# Side-chain replacements in a minibinder against an ASCH domain-containing protein

The target was an ASCH domain-containing protein from Alphaproteobacteria.

Target sequence: MVAYSFAPMFAEAVASLAKRQTVRAFRKRHARPGEALQLYTSMRTRSCRKLLAVDPVCVDLRHILIAHGALQPLFISIEGRDLDRDEIEAFAIADGFGGGAEPDGLAADRMADFWLRHHGAESFGGVVIRWEPRA

Starting binder: SLEEEVKSNPKLRELVKRIKKELKKYIKEGAKDEGIKDAREYYKEHINRIIRFLLNDFVALFAAQ

Computed backbone of the complex, before any changes:
């Protein structure tokens, strides 16, 4: 069983299952398909809260590379396949950047801005973990 | 050619150096993940794709000016 913490801005999206994936740096152990995930916000604080009453199950673990161009601010490659413009937009929505009922602009641009603020312009290599609710 | 543009442009040479350094870090970190045995080879195979993407994007920016 593996635990992941989310920034408060993603808490509602995770709790509503609008966000069912996360991108993480490499570490010794990530969730594997079939394992239960414990999803929290504000881990290691008094405000720590579990986001789903029933732990969801990991269904996918893939290698991901993210880069930032001047004209294309978000480039995504998953296990050697480069995502096209529409796939990048769908990925960004699934990653929690969809913007609700009336989004302003593209989710890909919101994700690129978030990534640049938190990771800088450096290319990023790691994993994307996807989950689904228990049946 | 892209190779000749890189050789003649200090900004492009520095971009390539930065990207290679970043990706070498991820190759090394990916080798530590016991569950992702092939991550090292994944990044080695695709390092040139990422370099090519960033260089073409940079060159297209200049062409758009």
């Amino acid at each position: 069983m593996v635990a992941y913490s989310f920034a408060p801005m993603f808490a509602e999206a995770v709790a509503s299952l609008a966000k069912r994936q996360t991108v993480r740096a490499f570490r010794k152990r990530h969730a594997r398909p079939g394992e239960a995930l414990q999803l929290y916000t504000s881990m290691r604080t008094r405000s720590c809260r579990k986001l789903l009453a029933v732990d969801p199950v990991c269904v996918d673990l893939r290698h991901i590379l993210i880069a930032h161009g001047a004209l294309q601010p978000l480039f995504i490659s998953i296990e050697g396949r480069d995502l096209d413009r529409d796939e990048i937009e769908a990925f960004a929505i699934a990653d929690g950047f969809g913007g609700g009922a009336e989004p302003d602009g593209l989710a890909a641009d919101r994700m690129a801005d978030f990534w640049l603020r938190h990771h800088g312009a450096e290319s990023f290599g790691g994993v994307v973990i996807r989950w689904e609710p228990r049946a | 050619s892209l190779e000749e543009e890189v050789k003649s442009n200090p900004k492009l040479r520095e971009l390539v150096k930065r990207i290679k350094k970043e990706l070498k870090k991820y190759i090394k970190e990916g080798a530590k993940d016991e569950g992702i045995k092939d991550a090292r080879e994944y990044y080695k195979e695709h390092i040139n794709r990422i370099i090519r993407f960033l260089l073409n994007d940079f060159v297209a920016l200049f062409a758009a000016q």

All structures and binding outcomes described here were computed by prediction, not measured.

## Helix 2 and the target strand around S123

Trial 1 changed the starting binder, the initial baseline, from E to H at position 22 and R to L at position 49. E22 had hydrogen-bonded to target S123, while R49 had bonded to the backbone of target G80 and formed a salt bridge with D82. The pair was predicted to be damaging and was dropped. No reliable binding mode emerged, possibly because these polar links were disrupted.

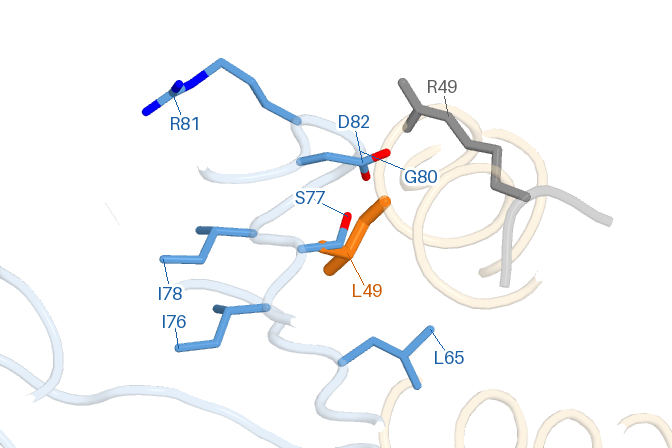
R to L at position 49, overlaid on the baseline pose near target G80 and D82, with the old side chain gray, the new one orange and the target blue. These views use one predicted model apiece and draw its polar contacts as dashes; some don't hold up in repeat predictions, and the text doesn't count them.

Trial 2 combined Y to W at position 26 with E to K at position 29. Y26 had lain against target S123, F124 and G125, bonding to the S123 backbone, and E29 had grazed target F26. The replacements were predicted to be tolerated, leaving the baseline unchanged. W26 kept the packing without the hydrogen bond, suggesting that the aromatic surface mattered more. K29 remained peripheral.

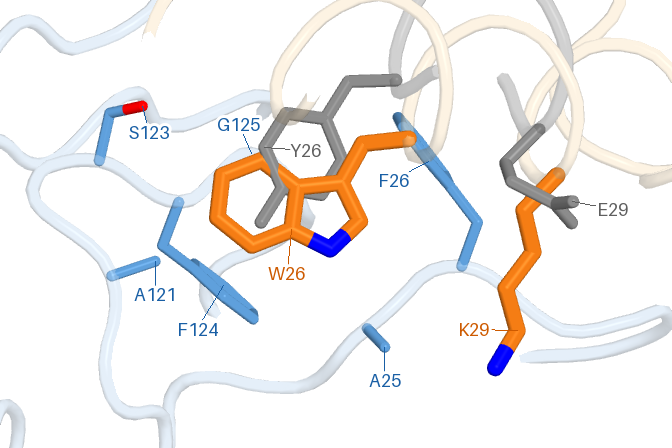
Y to W at position 26 and E to K at position 29, with target F26 and S123 to G125.

Trial 3 introduced L to I at position 15 and I to T at position 19, where neither residue had steadily touched the target. This combination was predicted to be advantageous and became the baseline. T19 brushed target S123, binder R18 gained a salt bridge with target E122, and binder Y26 lost contact with S123. The new side chains' own contacts did not explain the gain.

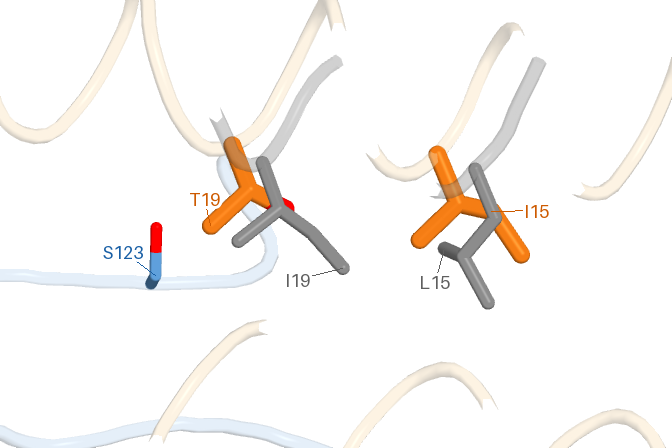
L to I at position 15 and I to T at position 19, with target S123.

## Helix 3 and the target loops at A70 and D82

Trial 4 paired Y to K at position 42 with D to K at position 57. Y42 had contacted target H63, L65 and E79, and D57 had hydrogen-bonded to the backbone of target A70, L71 and Q72. The prediction was severely damaging, and the baseline stood. The binder had no dependable placement. A carboxylate can accept bonds from a loop's backbone NH groups whereas lysine cannot, although losing the tyrosine may also have contributed.

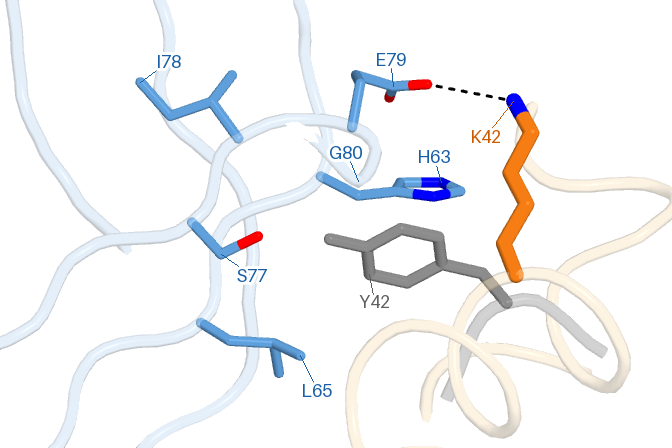
Y to K at position 42, with target H63, L65 and E79.

Trial 5 preserved charge, with E to D at position 22 and D to E at position 57. E22 had bonded to target S123, and D57 to the target's A70 to Q72 backbone. Predicted to be damaging, the pair was discarded. D22 barely reached S123. E57 kept the loop bonds, but binder A39 and Y43 lost packing on target F26. Side-chain length therefore seemed to matter at one or both sites.

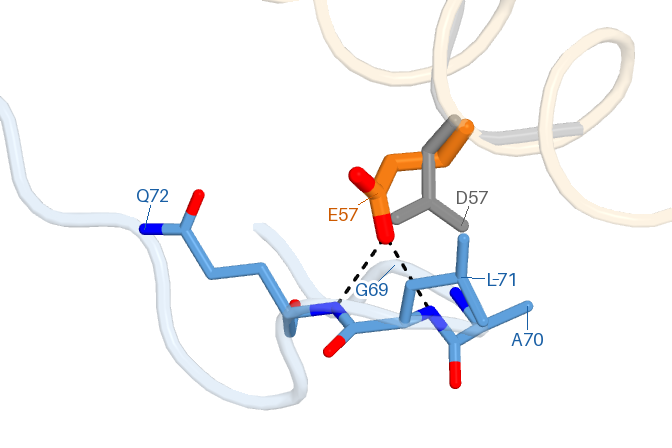
D to E at position 57, with target G69 to Q72.

Trial 6 made R to H at position 49 and F to Y at position 53. R49 had engaged target G80 and D82, and F53 had rested on target A67, G69, Q72 and F75. These replacements were predicted to be damaging and were not kept. The binder shifted, H49 only skimmed D82, and Y53 bonded to the target L83 backbone. That bond probably did not repay the lost salt bridge and loop packing.

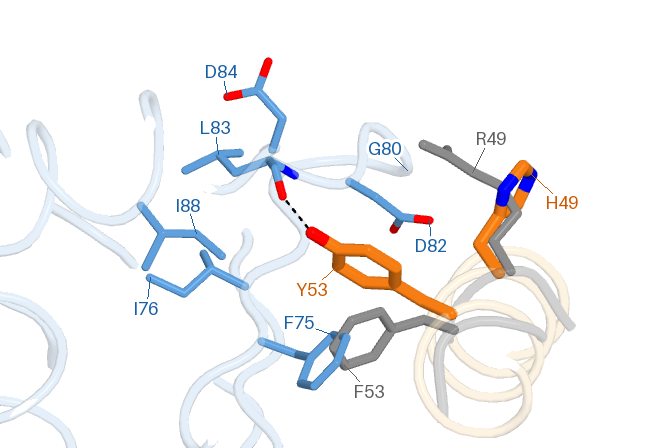
R to H at position 49 and F to Y at position 53, with target F75, D82 and L83 in the variant's pose.

Trial 7 tested F to R at position 53 and L to N at position 54. F53 had covered the patch around target F75, and L54 had touched target A67 and E122. The variant was rejected as strongly damaging in the prediction. No credible complex formed, plausibly because polar groups replaced neighboring side chains that had shielded hydrophobic surface from water.

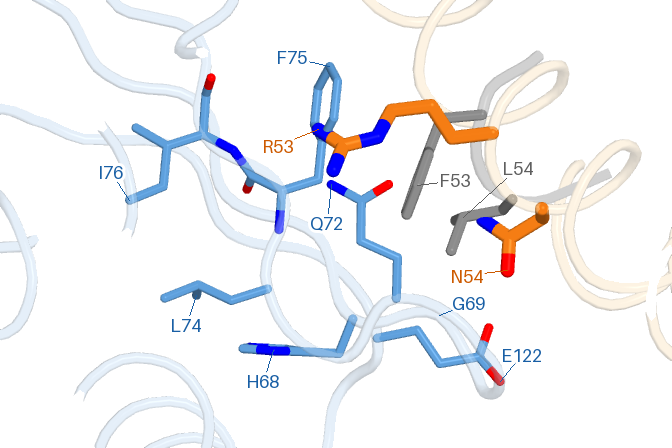
F to R at position 53 and L to N at position 54, overlaid on the baseline pose near target G69, F75 and E122.

Trial 8 joined E to K at position 29 with R to Q at position 49. E29 had lightly touched target F26, and R49 had bonded to target G80 and D82. The predicted effect was damaging, so neither was retained. K29 packed on F26, while Q49 made only glancing contacts. Since K29 had been tolerated in trial 2, losing the bonds at position 49 was the likelier cause.

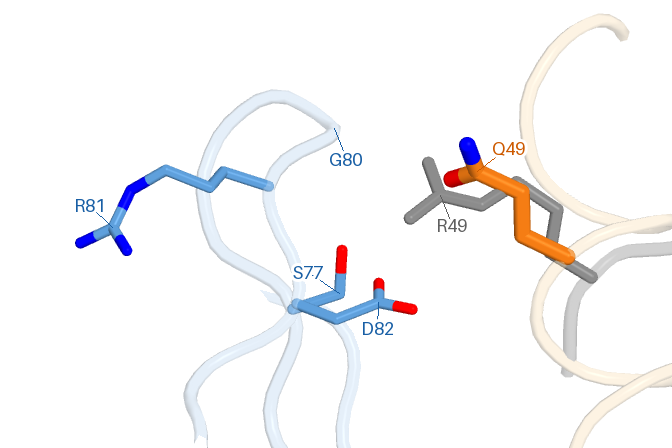
R to Q at position 49, with target S77, G80 and D82.

Trial 9 comprised I to Q at position 36 and R to S at position 49. I36, in a binder loop, had packed on target F26, H63 and V127, and R49 had paired with target D82. The changes were predicted to be tolerated but were not adopted. Q36 made little contact, while S49 hydrogen-bonded to D82. A direct bond to this aspartate may thus have sufficed without a positive charge.

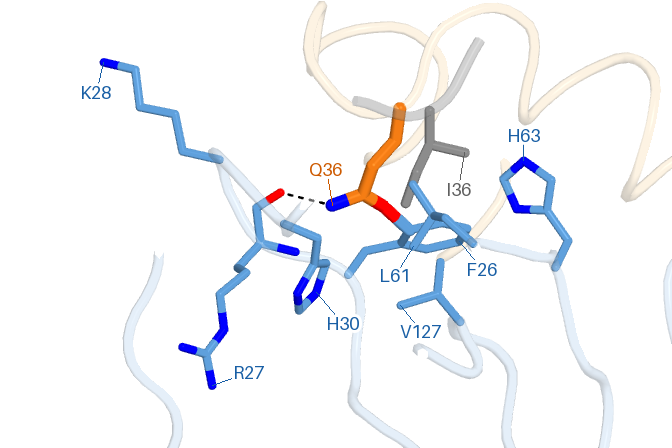
I to Q at position 36, with target F26, H63 and V127.

## The target surface around F26, L65 and A67

Trial 10 brought I to T at position 50 and L to Y at position 54. I50 had sat against target L65, A67 and F75, and L54 against target A67 and E122. The pair was predicted to be highly damaging and was abandoned. Both new residues made only marginal contact. Threonine was probably too small and polar for this patch, and tyrosine's hydroxyl may have fitted poorly.

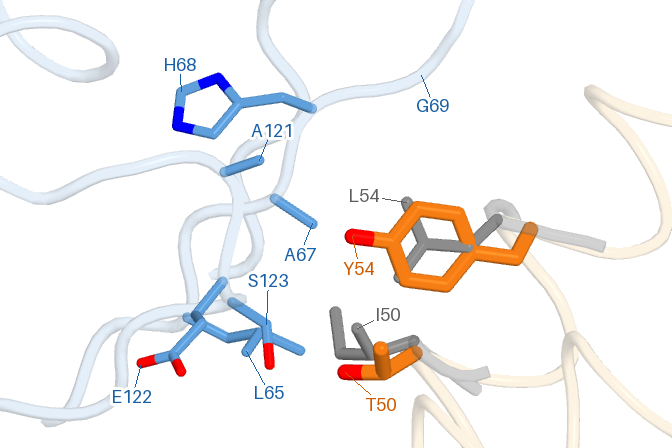
I to T at position 50 and L to Y at position 54, with target L65, A67 and E122.

Trial 11 applied E to Y at position 34 and Y to K at position 43. E34 had grazed target K28, whereas Y43 had packed on target F26, L65 and G125 and bonded to the I64 and G126 backbone. A damaging outcome was predicted, and the baseline remained. Y34 found target F26, R32, L61 and V127, but K43 had no stable contact. The added packing apparently could not offset the loss of Y43.

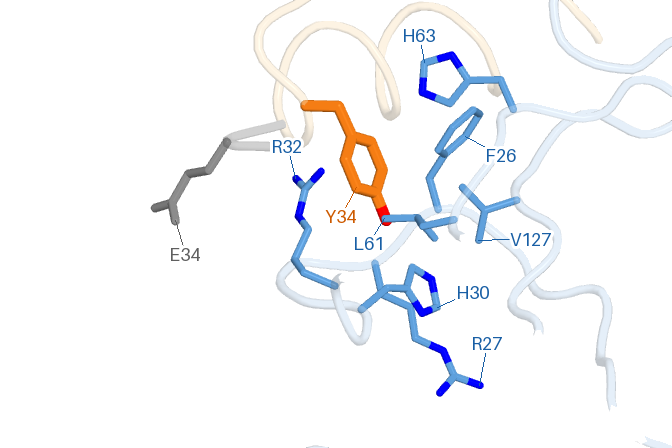
E to Y at position 34, with target F26, R32, L61 and V127 in the variant's pose.

Trial 12 combined G to I at position 30 with H to L at position 46. G30 had scarcely touched target F26, and H46 had leaned on target L65 and G80. The replacements were predicted to be advantageous, and both entered the baseline. The binder repositioned, placing I30 on target F26, H63 and L65, and L46 on target L65, F75 and S77. Binder D33 gained a bond to target H63, while binder I36 and A39 left target F26. Better hydrophobic coverage around L65 was the likely benefit, though the individual contributions were unresolved.

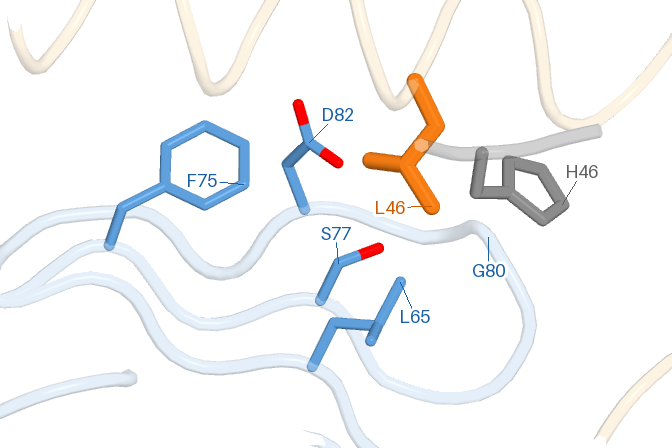
H to L at position 46, with target L65, F75 and S77.

## The binding face of helix 3 and its neighbors

Trial 13 made R to Q at position 49 and L to G at position 54. R49 had contacted target F75 and D82, and L54 target A67 and E122. Predicted to be severely damaging, the variant was set aside. Its placement was uncertain. Glutamine could not form the salt bridge, and glycine removed a packing side chain and may have loosened the helix.

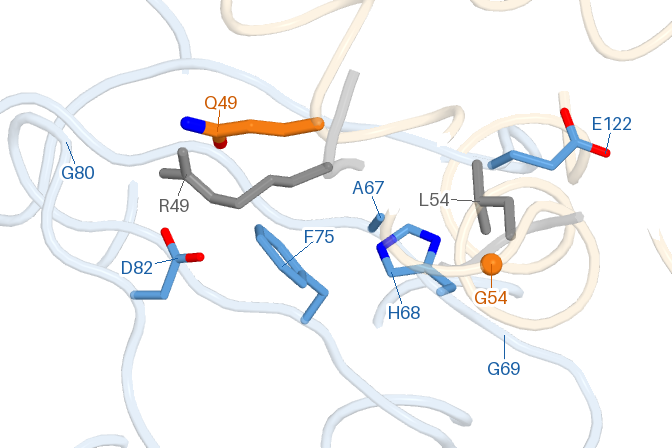
R to Q at position 49 and L to G at position 54, overlaid on the baseline pose near target A67, F75 and D82.

Trial 14 introduced L to F at positions 54 and 61, where the leucines had touched target A67 and E122, and target L71, respectively. Together they were predicted to be tolerated, and the baseline was kept. F54 retained those contacts and added target S123, while F61 extended to target A70. Position 54 evidently had room for a nonpolar ring, suggesting that bulk alone did not explain trial 10.

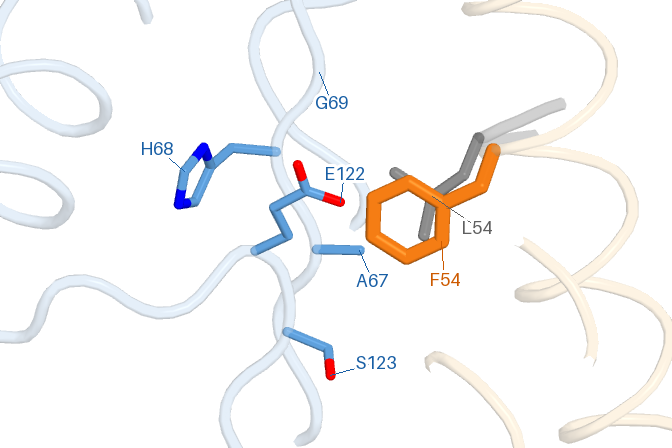
L to F at position 54, with target A67, E122 and S123.

Trial 15 paired L to H at position 46 with D to F at position 57. L46 had packed on target L65, F75 and S77, and D57 had gripped the target's A70 to Q72 backbone. The result was predicted to be very damaging and was not carried forward. No trustworthy arrangement was found. Histidine had been compatible with earlier complexes, so suspicion fell mainly on F57, which could not supply the loop bonds.

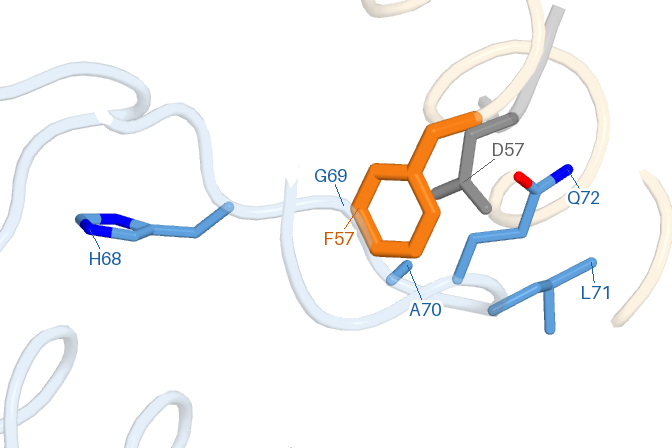
D to F at position 57, overlaid on the baseline pose near target G69 to Q72.

Trial 16 tested Y to R at position 26 and L to Q at position 46. Y26 had covered target F26, L65, F124 and G125, and L46 had contacted target L65, F75 and S77. The prediction was damaging, and both replacements were dropped. In a shifted complex, R26 merely brushed F124 and G125, and Q46 kept only L65. Polar side chains appeared to cover this surface poorly.

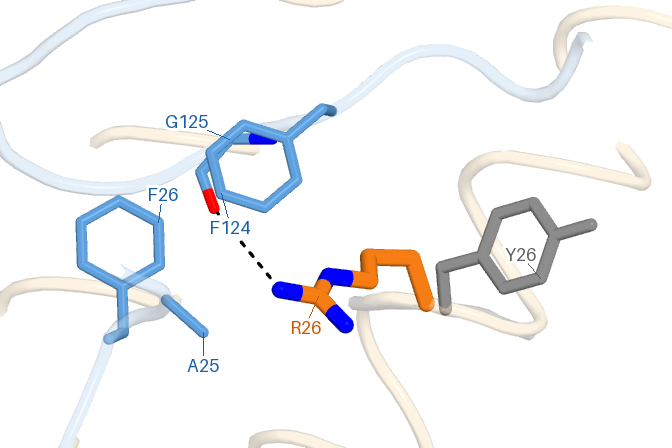
Y to R at position 26, with target F26, F124 and G125 in the variant's pose.

Trial 17 involved L to F at position 46 and R to L at position 49. Both original residues had packed on target F75, and R49 had also paired with target D82. The combination was predicted to be strongly damaging and was discarded. No binding mode could be assigned with confidence. Leucine could not bond to D82, and the larger ring at position 46 may have crowded the interface.

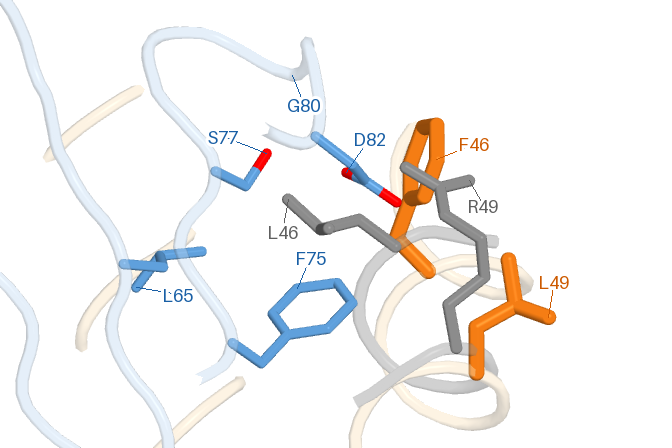
L to F at position 46 and R to L at position 49, overlaid on the baseline pose near target L65, F75 and D82.

Trial 18 made F to R at position 58 and L to K at position 61. F58 had rested on target E122, and L61 on target L71. These replacements were predicted to be advantageous and formed the new baseline. R58 hydrogen-bonded to the target H68 backbone, and K61 packed on target A70 and L71. Long, charged side chains may have suited this edge by making contacts while leaving their tips near water.

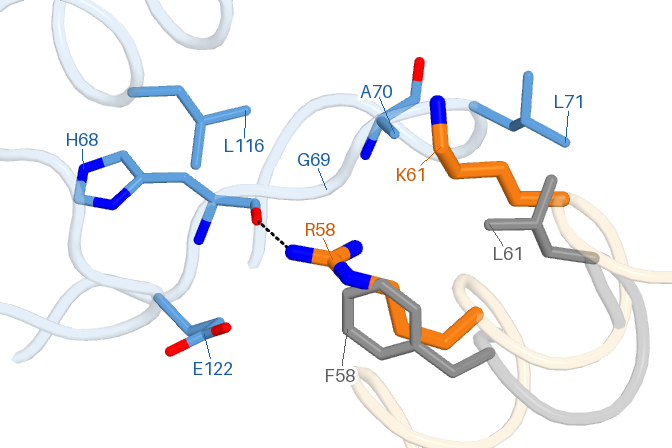
F to R at position 58 and L to K at position 61, with target H68, A70, L71 and E122.

Trial 19 combined I to V at position 50 with V to I at position 59. I50 had packed on target L65 and F75, while V59 had lacked steady contact. The pair was predicted to be damaging, and the baseline held. V50 kept the same partners and I59 stayed off the interface, but binder E22 lost its bond to target S123 and binder I30 left target F26. The smaller valine may have filled its site less well, disturbing neighboring contacts.

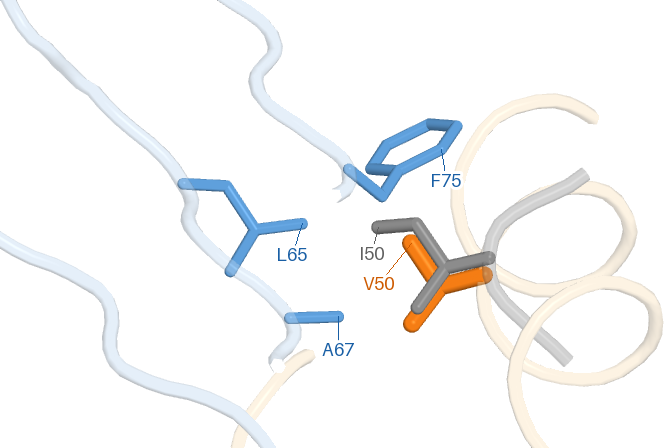
I to V at position 50, with target L65, A67 and F75.

## The interface as a whole

The best design came from trial 18 and carried the replacements of trials 3, 12 and 18. It was predicted to be far better than the starting binder, with a confidently modelled interface.

Final binder: SLEEEVKSNPKLREIVKRTKKELKKYIKEIAKDEGIKDAREYYKELINRIIRFLLNDRVAKFAAQ

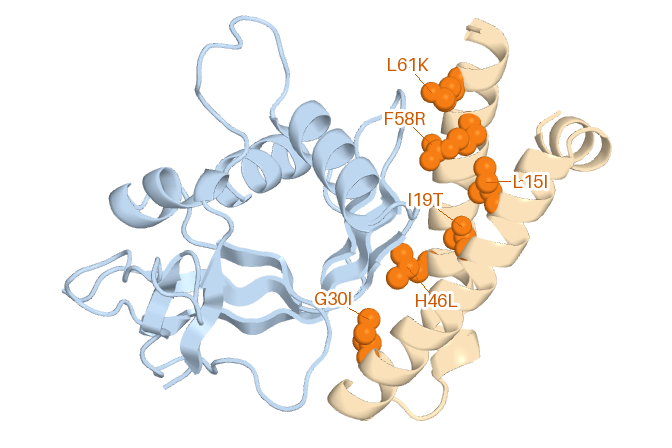
The final complex, with the target pale blue, the binder pale orange and side chains differing from the start as orange spheres.

Because replacements were tested in pairs, preferences at single positions remained inferences. The predictions favored hydrophobic coverage of target F26, L65, A67 and F75, supplied by binder Y26, I30, L46, I50, F53 and L54. This meant an aromatic residue at position 26, aliphatic ones at 30 and 46, isoleucine at 50, phenylalanine at 53, and leucine or phenylalanine at 54.

Around this core, the predictions favored binder D57 against the target's A70 to Q72 backbone, and a residue at position 49 that bonded to target D82, as arginine and serine did. Binder R18 and E22 engaged target E122 and S123, binder D33 and E34 bonded to target H63, and the long, basic R58 and K61 suited the edge of the target loop. The changes to avoid, by these predictions, were shrinking the core side chains or making them polar, enlarging L46, replacing D57 or E22, and giving up the bond to target D82.